# Mutating a minibinder against the ribonuclease P protein component

The target was the ribonuclease P protein component from Alphaproteobacteria.

Target sequence: MTRPAVERLKRRAEFVALSRAKRSTAQPGLVLQAAKRRDLPGPTRPGLTDNAVRIGFTASKKVGGAVQRNRAKRRLRAIADEVLVPHAKSGVDFVLIARAGTLDRRFDDLRTDMEKAMKRLKVWTISDDRNTTPNAHQPSRQDGRGSSE

Starting minibinder: SKELEERRERLERRYEEYMKKLDEYAKKFEKEDDDGDEEDDDDDPEFDAYLEVLMMYVKVLAQMEELEEEEEQ

Structure prediction before any mutation:
Amino acid sequence: MTRPAVERLKRRAEFVALSRAKRSTAQPGLVLQAAKRRDLPGPTRPGLTDNAVRIGFTASKKVGGAVQRNRAKRRLRAIADEVLVPHAKSGVDFVLIARAGTLDRRFDDLRTDMEKAMKRLKVWTISDDRNTTPNAHQPSRQDGRGSSE
Amino acid sequence: SKELEERRERLERRYEEYMKKLDEYAKKFEKEDDDGDEEDDDDDPEFDAYLEVLMMYVKVLAQMEELEEEEEQ
């Protein structure tokens, strides 16, 4: 299994620059924003490959106080790890924003929200873009290595 | 129709207003010229204000998409 490297966007300037790319869509449980990494102003990215996925997380005040916002961000991080990272188009930076409904929405519905958002912004890739990993079924995933021990 | 055109004009004005505010925030954050690490956004009132504008902007985008669908019918 060759998951792309994942890095967090944390700087205010990065969040703002990404929002100006005009590639945003709202789903009931989240807002997704995307921007081509090359279009963002920013420092050099030494060591960052085109395969890496960069993601920022934040939460609308309508989610609640700090505890609720942190919980919502944890839910979005889980969804991103499960859905966004395996399907993310190369060379794209993302921001996920928690909304009022993020905490109350079923996880399955958040998964669907994520997929729909990515497809709407045309940043969804099908698995065959990664079909050239010759040992995609290497034992290091979850196969007999784990069970034989 | 005349009503749809008026709605479009109102949405376009709001879109431009919010884009201008977002641009002002971008200039402000660049001008601060600090390497600050904003790992915890919860204690940042200025970033919260920016995010509020962003959420209004996203709402306008959704409304413009709805209007485009109505105009195609």
């Amino acid at each position: 299994m060759t998951r792309p490297a994942v890095e967090r966007l944390k700087r205010r300037a990065e969040f703002v620059a990404l929002s100006r790319a005009k590639r945003s869509t709202a789903q009931p449980g989240l807002v997704l924003q995307a921007a081509k990494r090359r279009d963002l102003p920013g420092p050099t990215r030494p060591g960052l490959t085109d395969n890496a996925v960069r993601i920022g997380f934040t939460a609308s005040k309508k989610v609640g106080g700090a505890v609720q916002r942190n919980r919502a961000k944890r839910r979005l991080r889980a969804i991103a790890d499960e859905v966004l990272v395996p399907h993310a188009k190369s060379g794209v930076d993302f921001v996920l924003i928690a909304r009022a409904g993020t905490l109350d929405r079923r996880f399955d519905d958040l998964r669907t929200d994520m997929e729909k958002a990515m497809k709407r912004l045309k940043v969804w890739t099908i698995s065959d873009d990664r079909n050239t990993t010759p040992n995609a079924h290497q034992p290091s995933r979850q196969d007999g290595r784990g069970s034989s021990e | 129709s005349k009503e749809l055109e008026e709605r479009r004009e109102r949405l376009e004005r709001r879109y431009e207003e919010y884009m201008k505010k977002l641009d002002e925030y971008a200039k402000k954050f660049e001008k601060e010229d600090d390497d600050g690490d904003e790992e915890d956004d919860d204690d940042d009132p200025e970033f919260d204000a920016y995010l509020e504008v962003l959420m209004m902007y996203v709402k306008v985008l959704a409304q413009m998409e709805e209007l485009e669908e109505e105009e195609e019918q």

All structures here were modelled, and the effects on binding were predicted from those models rather than measured.

## 1. L51->F/L61->F

This pair was predicted to weaken binding severely. Both leucines sat in the binder's second helix, L51 resting against target T58 and L61 only grazing target S24. The variant could not be placed on the target with confidence, so there were no reliable new contacts to explain the loss. The starting design was kept.

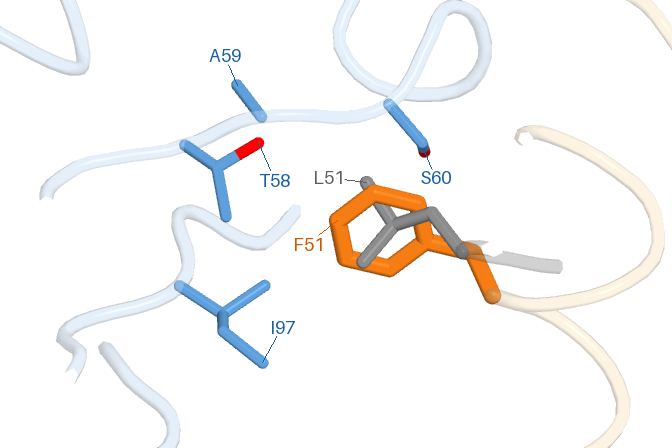
L51->F near target T58, A59, S60 and I97, with the old side chain in gray, the new one in orange and target residues in blue. Throughout, dashed lines are the polar contacts of just the one model drawn; a bond that most other predictions lack is treated as absent in the text.

## 2. D42->W/L51->Y

The computed effect was unfavorable. In the binder's loop, D42 had touched target A66 and formed a salt bridge with R69, whereas tryptophan lay against target K10, R11, R12 and F15. Y51 hydrogen-bonded to target T58 and reached I97. The larger rings found new partners, but perhaps not enough to repay the lost charge pair and the loss of binder Y50's bond to the target F15 backbone.

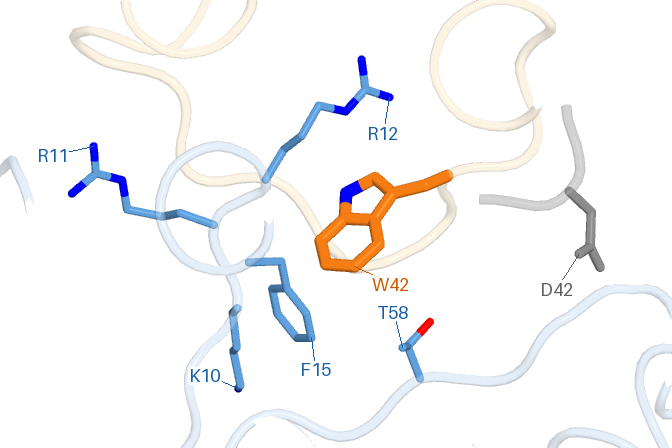
D42->W with target K10, R11, R12, F15 and T58, the old binder superimposed on the new pose.

## 3. E46->L/L54->R

A large loss of binding was predicted. In the second helix, E46 had paired with target R12, and L54 had nestled among target S19, Q33 and I97. No dependable binding geometry emerged. Removing an acid and putting a positive charge in a partly nonpolar site could each be costly on such a basic target.

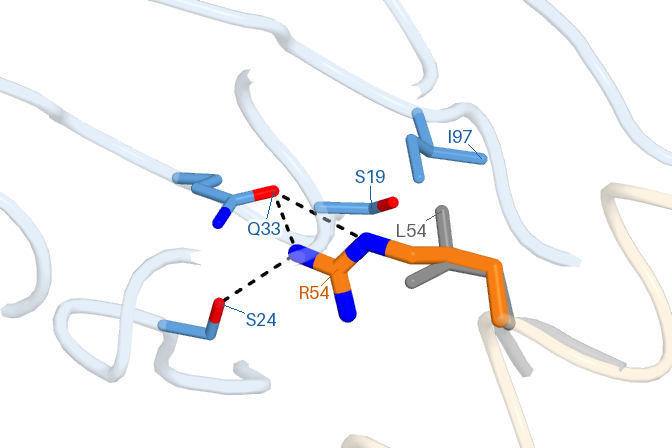
L54->R beside target S19, S24, Q33 and I97.

## 4. F47->I/Y50->L

Replacing these two aromatics in the second helix was predicted to be deleterious. F47 had covered target R12 and F15, while Y50 had leaned on target V16 and hydrogen-bonded to S19 and the F15 backbone. The variant's placement was uncertain, though smaller aliphatic side chains might plausibly cover this target helix less well.

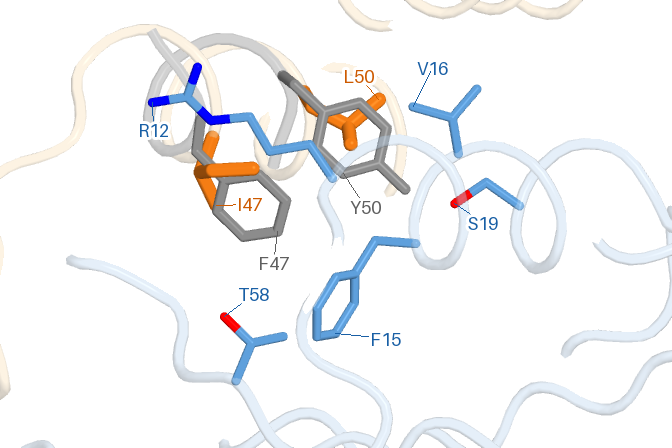
Y50->L and F47->I with target R12, F15, V16, S19 and T58.

## 5. D40->A

This loop mutation was predicted to strengthen binding. D40 had no consistent partner, but A40 touched target F15 and made a backbone-to-backbone hydrogen bond with target K10. Binder E38 gained a similar bond with target R12, and binder D42 picked up target T58 and K73. A small nonpolar residue probably let the loop settle against the phenylalanine, outweighing contacts lost by binder Y15 and A26. This became the best design so far.

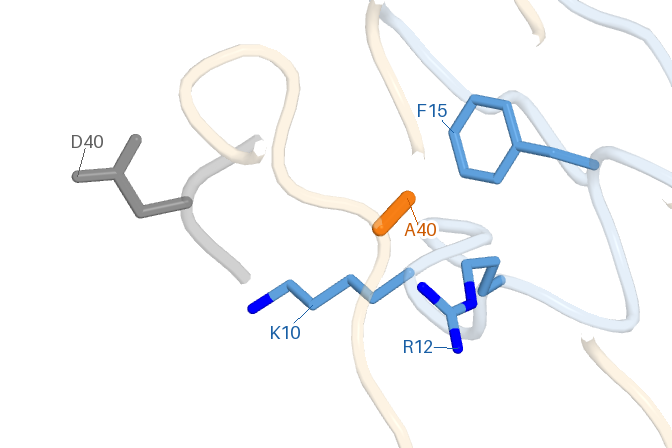
D40->A with target K10, R12 and F15, the old binder overlaid on the new pose.

## 6. D48->Q/A62->D

Together these were computed to be favorable. Neither position in the second helix had a persistent contact in the best design so far. The longer Q48 lay along target S60 and K61 and hydrogen-bonded to the backbone of A59 and K61. D62 bonded to target T25 and the A26 backbone. Both appeared to satisfy exposed polar groups, so the credit could not be divided. Both were carried forward with A40.

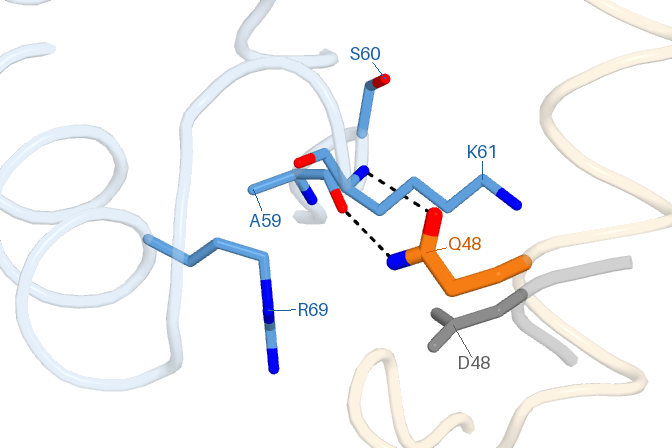
D48->Q near target A59, S60, K61 and R69.

## 7. V58->A

This mutation was predicted to be neutral. From the second helix, V58 had touched target S24, T25, A26 and V31, and alanine retained only S24 and T25. The valine's extra reach apparently contributed little. With no clear gain, V58 stayed.

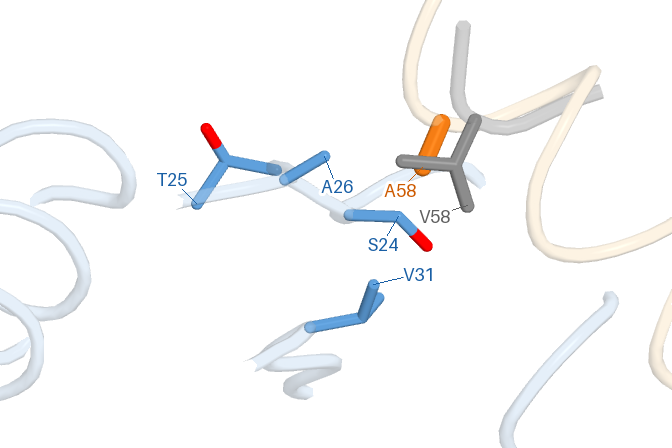
V58->A facing target S24, T25, A26 and V31.

## 8. D42->E

Lengthening this loop acid was predicted to weaken binding. Glutamate preserved the salt bridges to target R69 and K73 and the bond to the A59 backbone. However, it lost aspartate's hydrogen bond to target T58 and a backbone bond to R69. Since the charge was unchanged, the site seemed to prefer the shorter side chain's geometry.

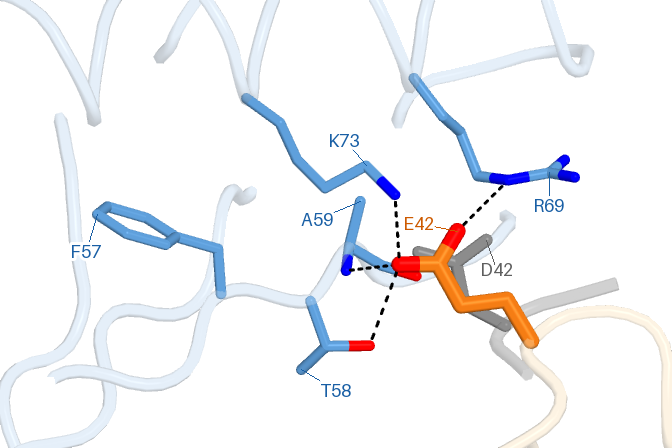
D42->E among target F57, T58, A59, R69 and K73.

## 9. Y50->F/L51->F

The combination was computed to be strongly unfavorable. F50 still lay against target V16 and S19, but without a hydroxyl it gave up the bonds to S19 and the F15 backbone. F51 extended from target T58 to I97, while binder L54 lost its contact with I97. The added ring may have displaced its neighbor, though this variant alone could not separate that from the missing hydroxyl.

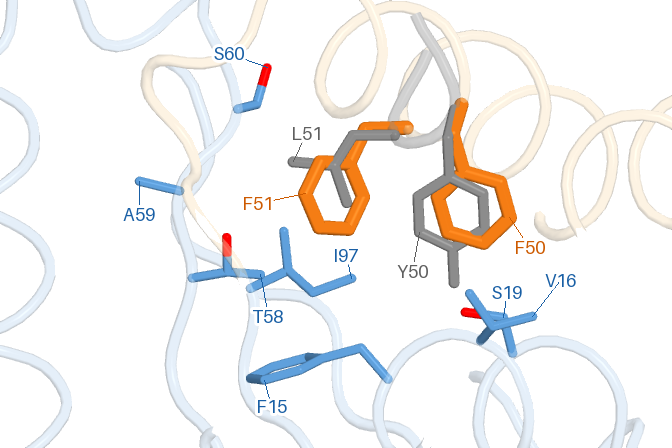
Y50->F and L51->F with target F15, V16, S19, T58, A59, S60 and I97.

## 10. F29->R/E52->Q

These mutations were predicted to be deleterious. F29, in the first helix, had covered target R12 and V16. Arginine lost V16 and brought its positive charge close to R12, which also lost its salt bridges to binder E32 and D33. In the second helix, Q52 only brushed target K61, where E52 had formed a salt bridge. Both changes made the binder less negative, probably a poor match for these basic residues.

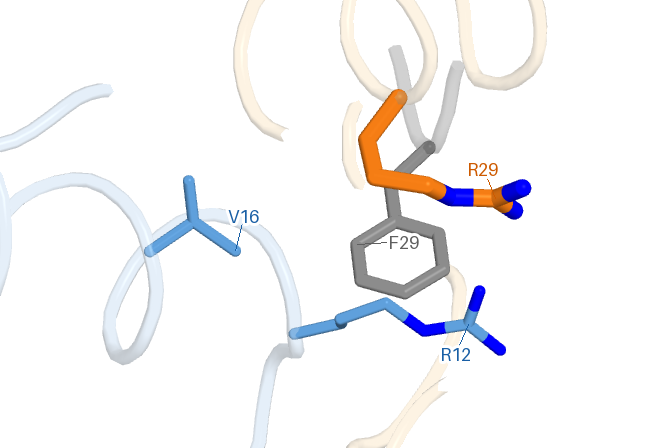
F29->R next to target R12 and V16.

## 11. F47->Y/D62->T

Predicted binding was essentially unchanged. Y47 kept the contact with target R12 but lost F15, and T62 gave up aspartate's bonds to target T25 and A26. New contacts elsewhere, including binder M19 with target K22 and binder A26 with target R20, may have compensated. Neither mutation was adopted.

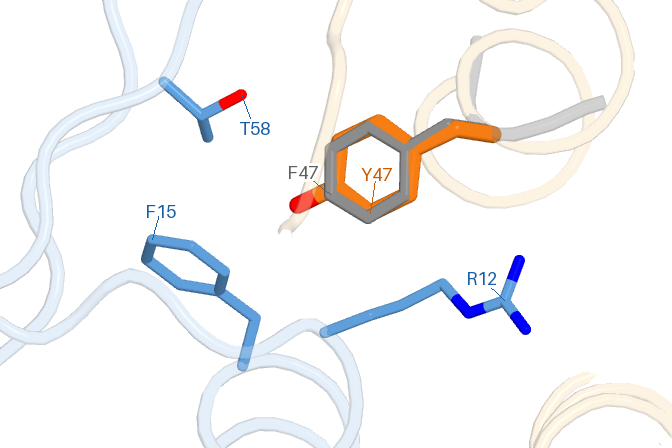
F47->Y with target R12, F15 and T58.

## 12. Y15->F/F29->S

This pair in the first helix was computed to be neutral. F15 of the binder lost the contact its tyrosine had made with target K22. S29 replaced the ring's contacts with side-chain and backbone hydrogen bonds to target R12, while binder Y25 took over at target V16. Position 29 thus seemed able to manage without a ring, but the best design so far was retained.

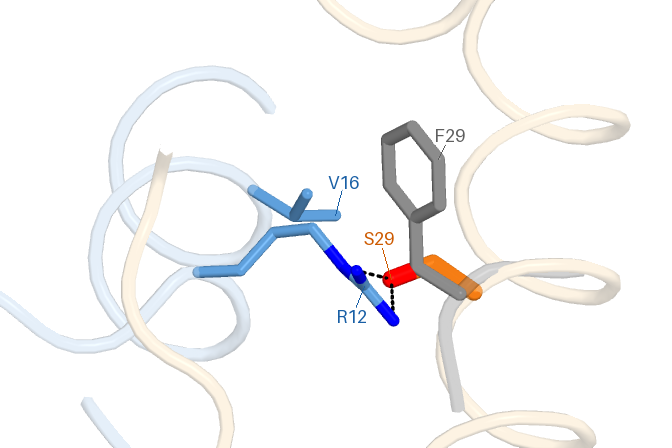
F29->S beside target R12 and V16.

## 13. L54->Y

Tyrosine here was predicted to weaken binding. It kept leucine's contacts with target S19, Q33 and I97 and added hydrogen bonds to S24 and Q33. Meanwhile, binder V58 lost target S24 and binder Q48 lost target S60. The bulkier residue may have shifted the second helix at a cost that the new bonds did not cover.

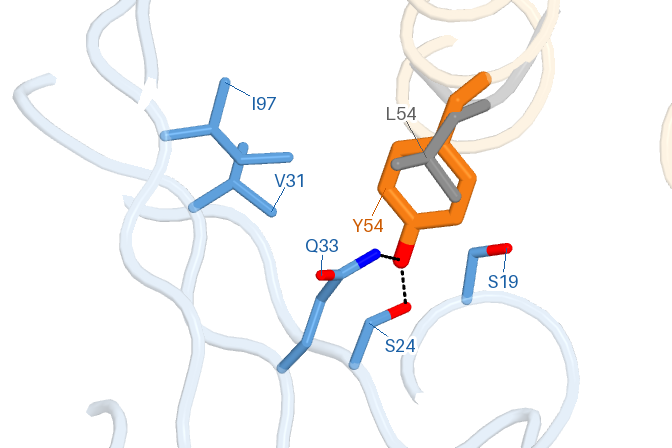
L54->Y among target S19, S24, V31, Q33 and I97.

## 14. D23->Y/L51->F

A steep drop in binding was predicted. In the first helix, Y23 still touched target R20 but could not replace aspartate's salt bridge. F51 spread from target T58 onto A59, S60 and I97, and binder D42 lost hydrogen bonds to target A59 and R69. The ring may have crowded the loop's binding site, with the lost charge pair another possible cost.

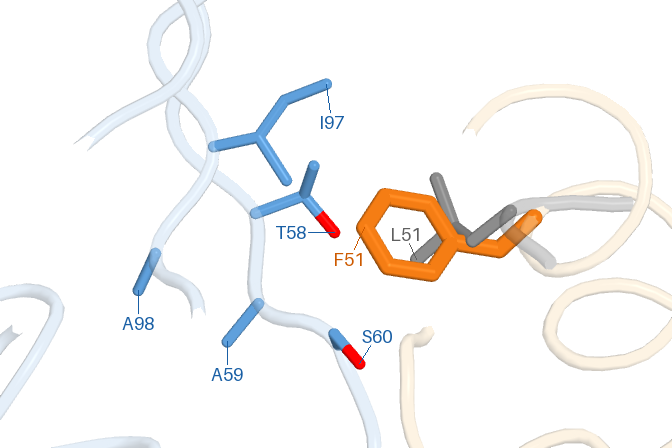
L51->F with target T58, A59, S60, I97 and A98.

## 15. L51->F/L61->Y

This variant was computed to be highly unfavorable. F51 again reached target I97 as well as T58, and binder D42 again lost its backbone bond to target R69. Y61 gave up leucine's contact with target K22 and merely skimmed S24. Phenylalanine at 51 had now accompanied large predicted losses with several different partners, making it the likelier cause, although it was never tested alone.

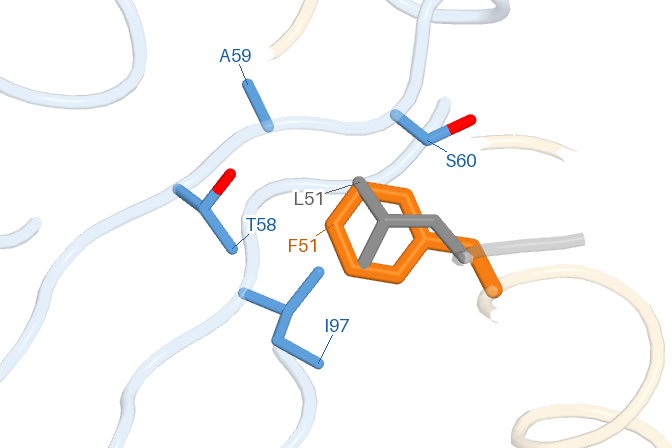
L51->F against target T58, A59, S60 and I97.

## 16. D44->Y/L51->H

The pair was predicted to be strongly deleterious. In the loop, Y44 hardly reached target R12, with which D44 had formed a salt bridge. H51 hydrogen-bonded to target T58 and touched A59 and S60, but binder D42 lost its salt bridge and backbone bond to target R69. Binder E38 also lost its backbone bond to target R12. Either mutation could have unsettled the loop.

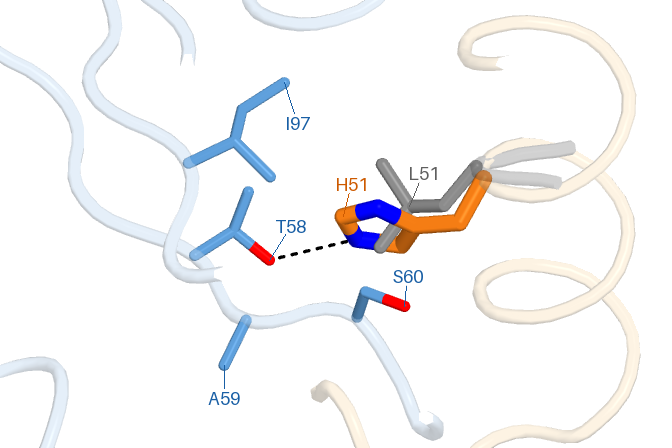
D44->Y/L51->H, showing the change at position 51 with target T58, A59, S60 and I97.

## 17. E32->Q/Y50->F

This combination was predicted to be beneficial. In the first helix, Q32 hydrogen-bonded to target R12 in place of glutamate's salt bridge. The acids around R12 rearranged, with binder E38 pairing to it as D33 and D44 let go. F50 kept its contacts with target V16 and S19 without tyrosine's hydrogen bonds, and binder M55 regained target I97.

The contacts did not show which mutation drove the gain. Still, the hydroxyl at 50 looked dispensable, which cast more suspicion on L51->F in variant 9. Both mutations joined the best design so far.

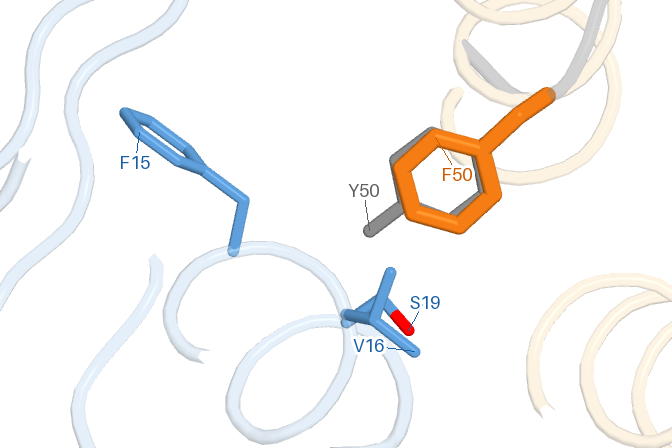
Y50->F alongside target F15, V16 and S19.

## 18. F29->I/L51->E

Binding was predicted to weaken sharply. I29 touched target R12 and A13 but lost V16 and the backbone bond to R12. E51 made only glancing contact with target T58, A59 and K61. Nearby, binder Q48 lost its hold on target A59 and S60, and binder D42 lost its salt bridge with target R69. An acid seemed a poor substitute for leucine's nonpolar surface even on this basic target, though I29 may have contributed.

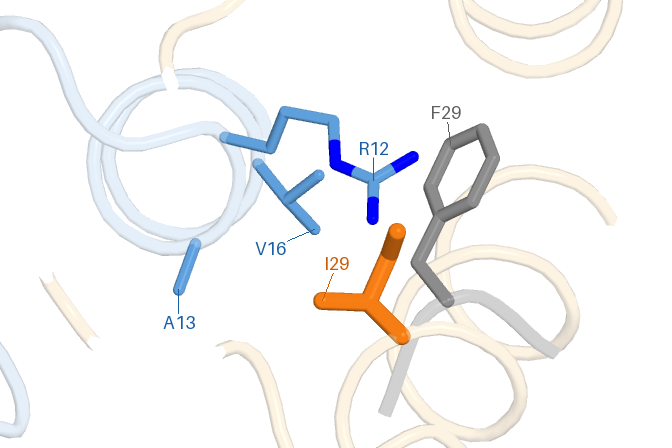
F29->I near target R12, A13 and V16.

## 19. F50->L/V58->Y

The computed outcome was very unfavorable. L50 scarcely reached target V16 and S19, which the phenyl ring had covered. Y58 hydrogen-bonded to target Q33 and kept S24, A26 and V31, but lost T25, while binder L54 lost Q33. Too little bulk at 50, too much at 58, or both could explain the result.

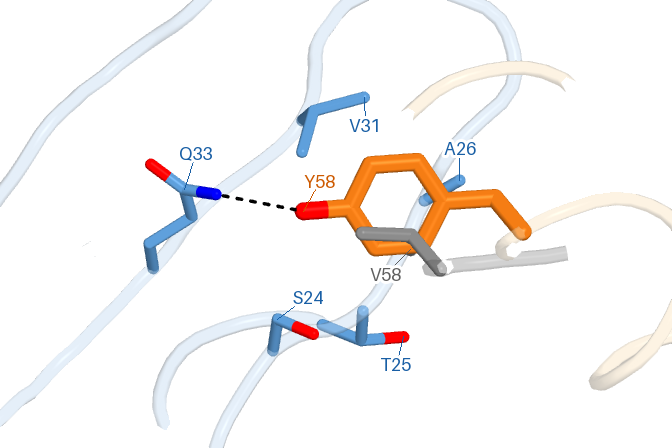
V58->Y with target S24, T25, A26, V31 and Q33.

## The final design and what the predictions favor

Variant 17 was the best overall. It carried E32->Q/D40->A/D48->Q/Y50->F/A62->D, had a confidently modelled interface, and was predicted to bind far more strongly than the starting design.

Final sequence: SKELEERRERLERRYEEYMKKLDEYAKKFEKQDDDGDEEADDDDPEFQAFLEVLMMYVKVLDQMEELEEEEEQ

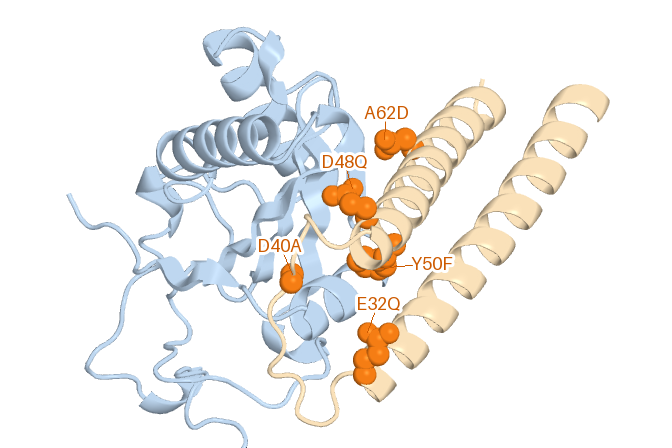
The final complex, with the target in pale blue, the binder in pale orange and side chains that differ from the start as orange spheres.

The predictions favored a nonpolar face of well-matched size on the binder's second helix. That meant aromatics at 47 and 50 over target R12, F15, V16 and S19, leucine at 51 against target T58, and L54 and M55 by target I97. Position 58 accepted valine or alanine.

In the binder's loop, they favored a small residue at 40 beside target F15 and aspartate at 42, where it could reach target T58, A59, R69 and K73. Polar partners lined the edges, with binder D23 at target R20, Q32 and E38 at R12, Q48 at the A59 and K61 backbone, and D62 at T25, A26 and R120. Acids were useful where they fitted, but the favorable variants also each removed one.

The main things to avoid were replacing L51, enlarging L54 or lengthening D42. Evidence from paired mutations also argued against leucine at 50, tyrosine at 58 and a positive charge facing target R12. Extra contacts from a larger side chain often came with weaker predicted binding when neighboring residues lost theirs.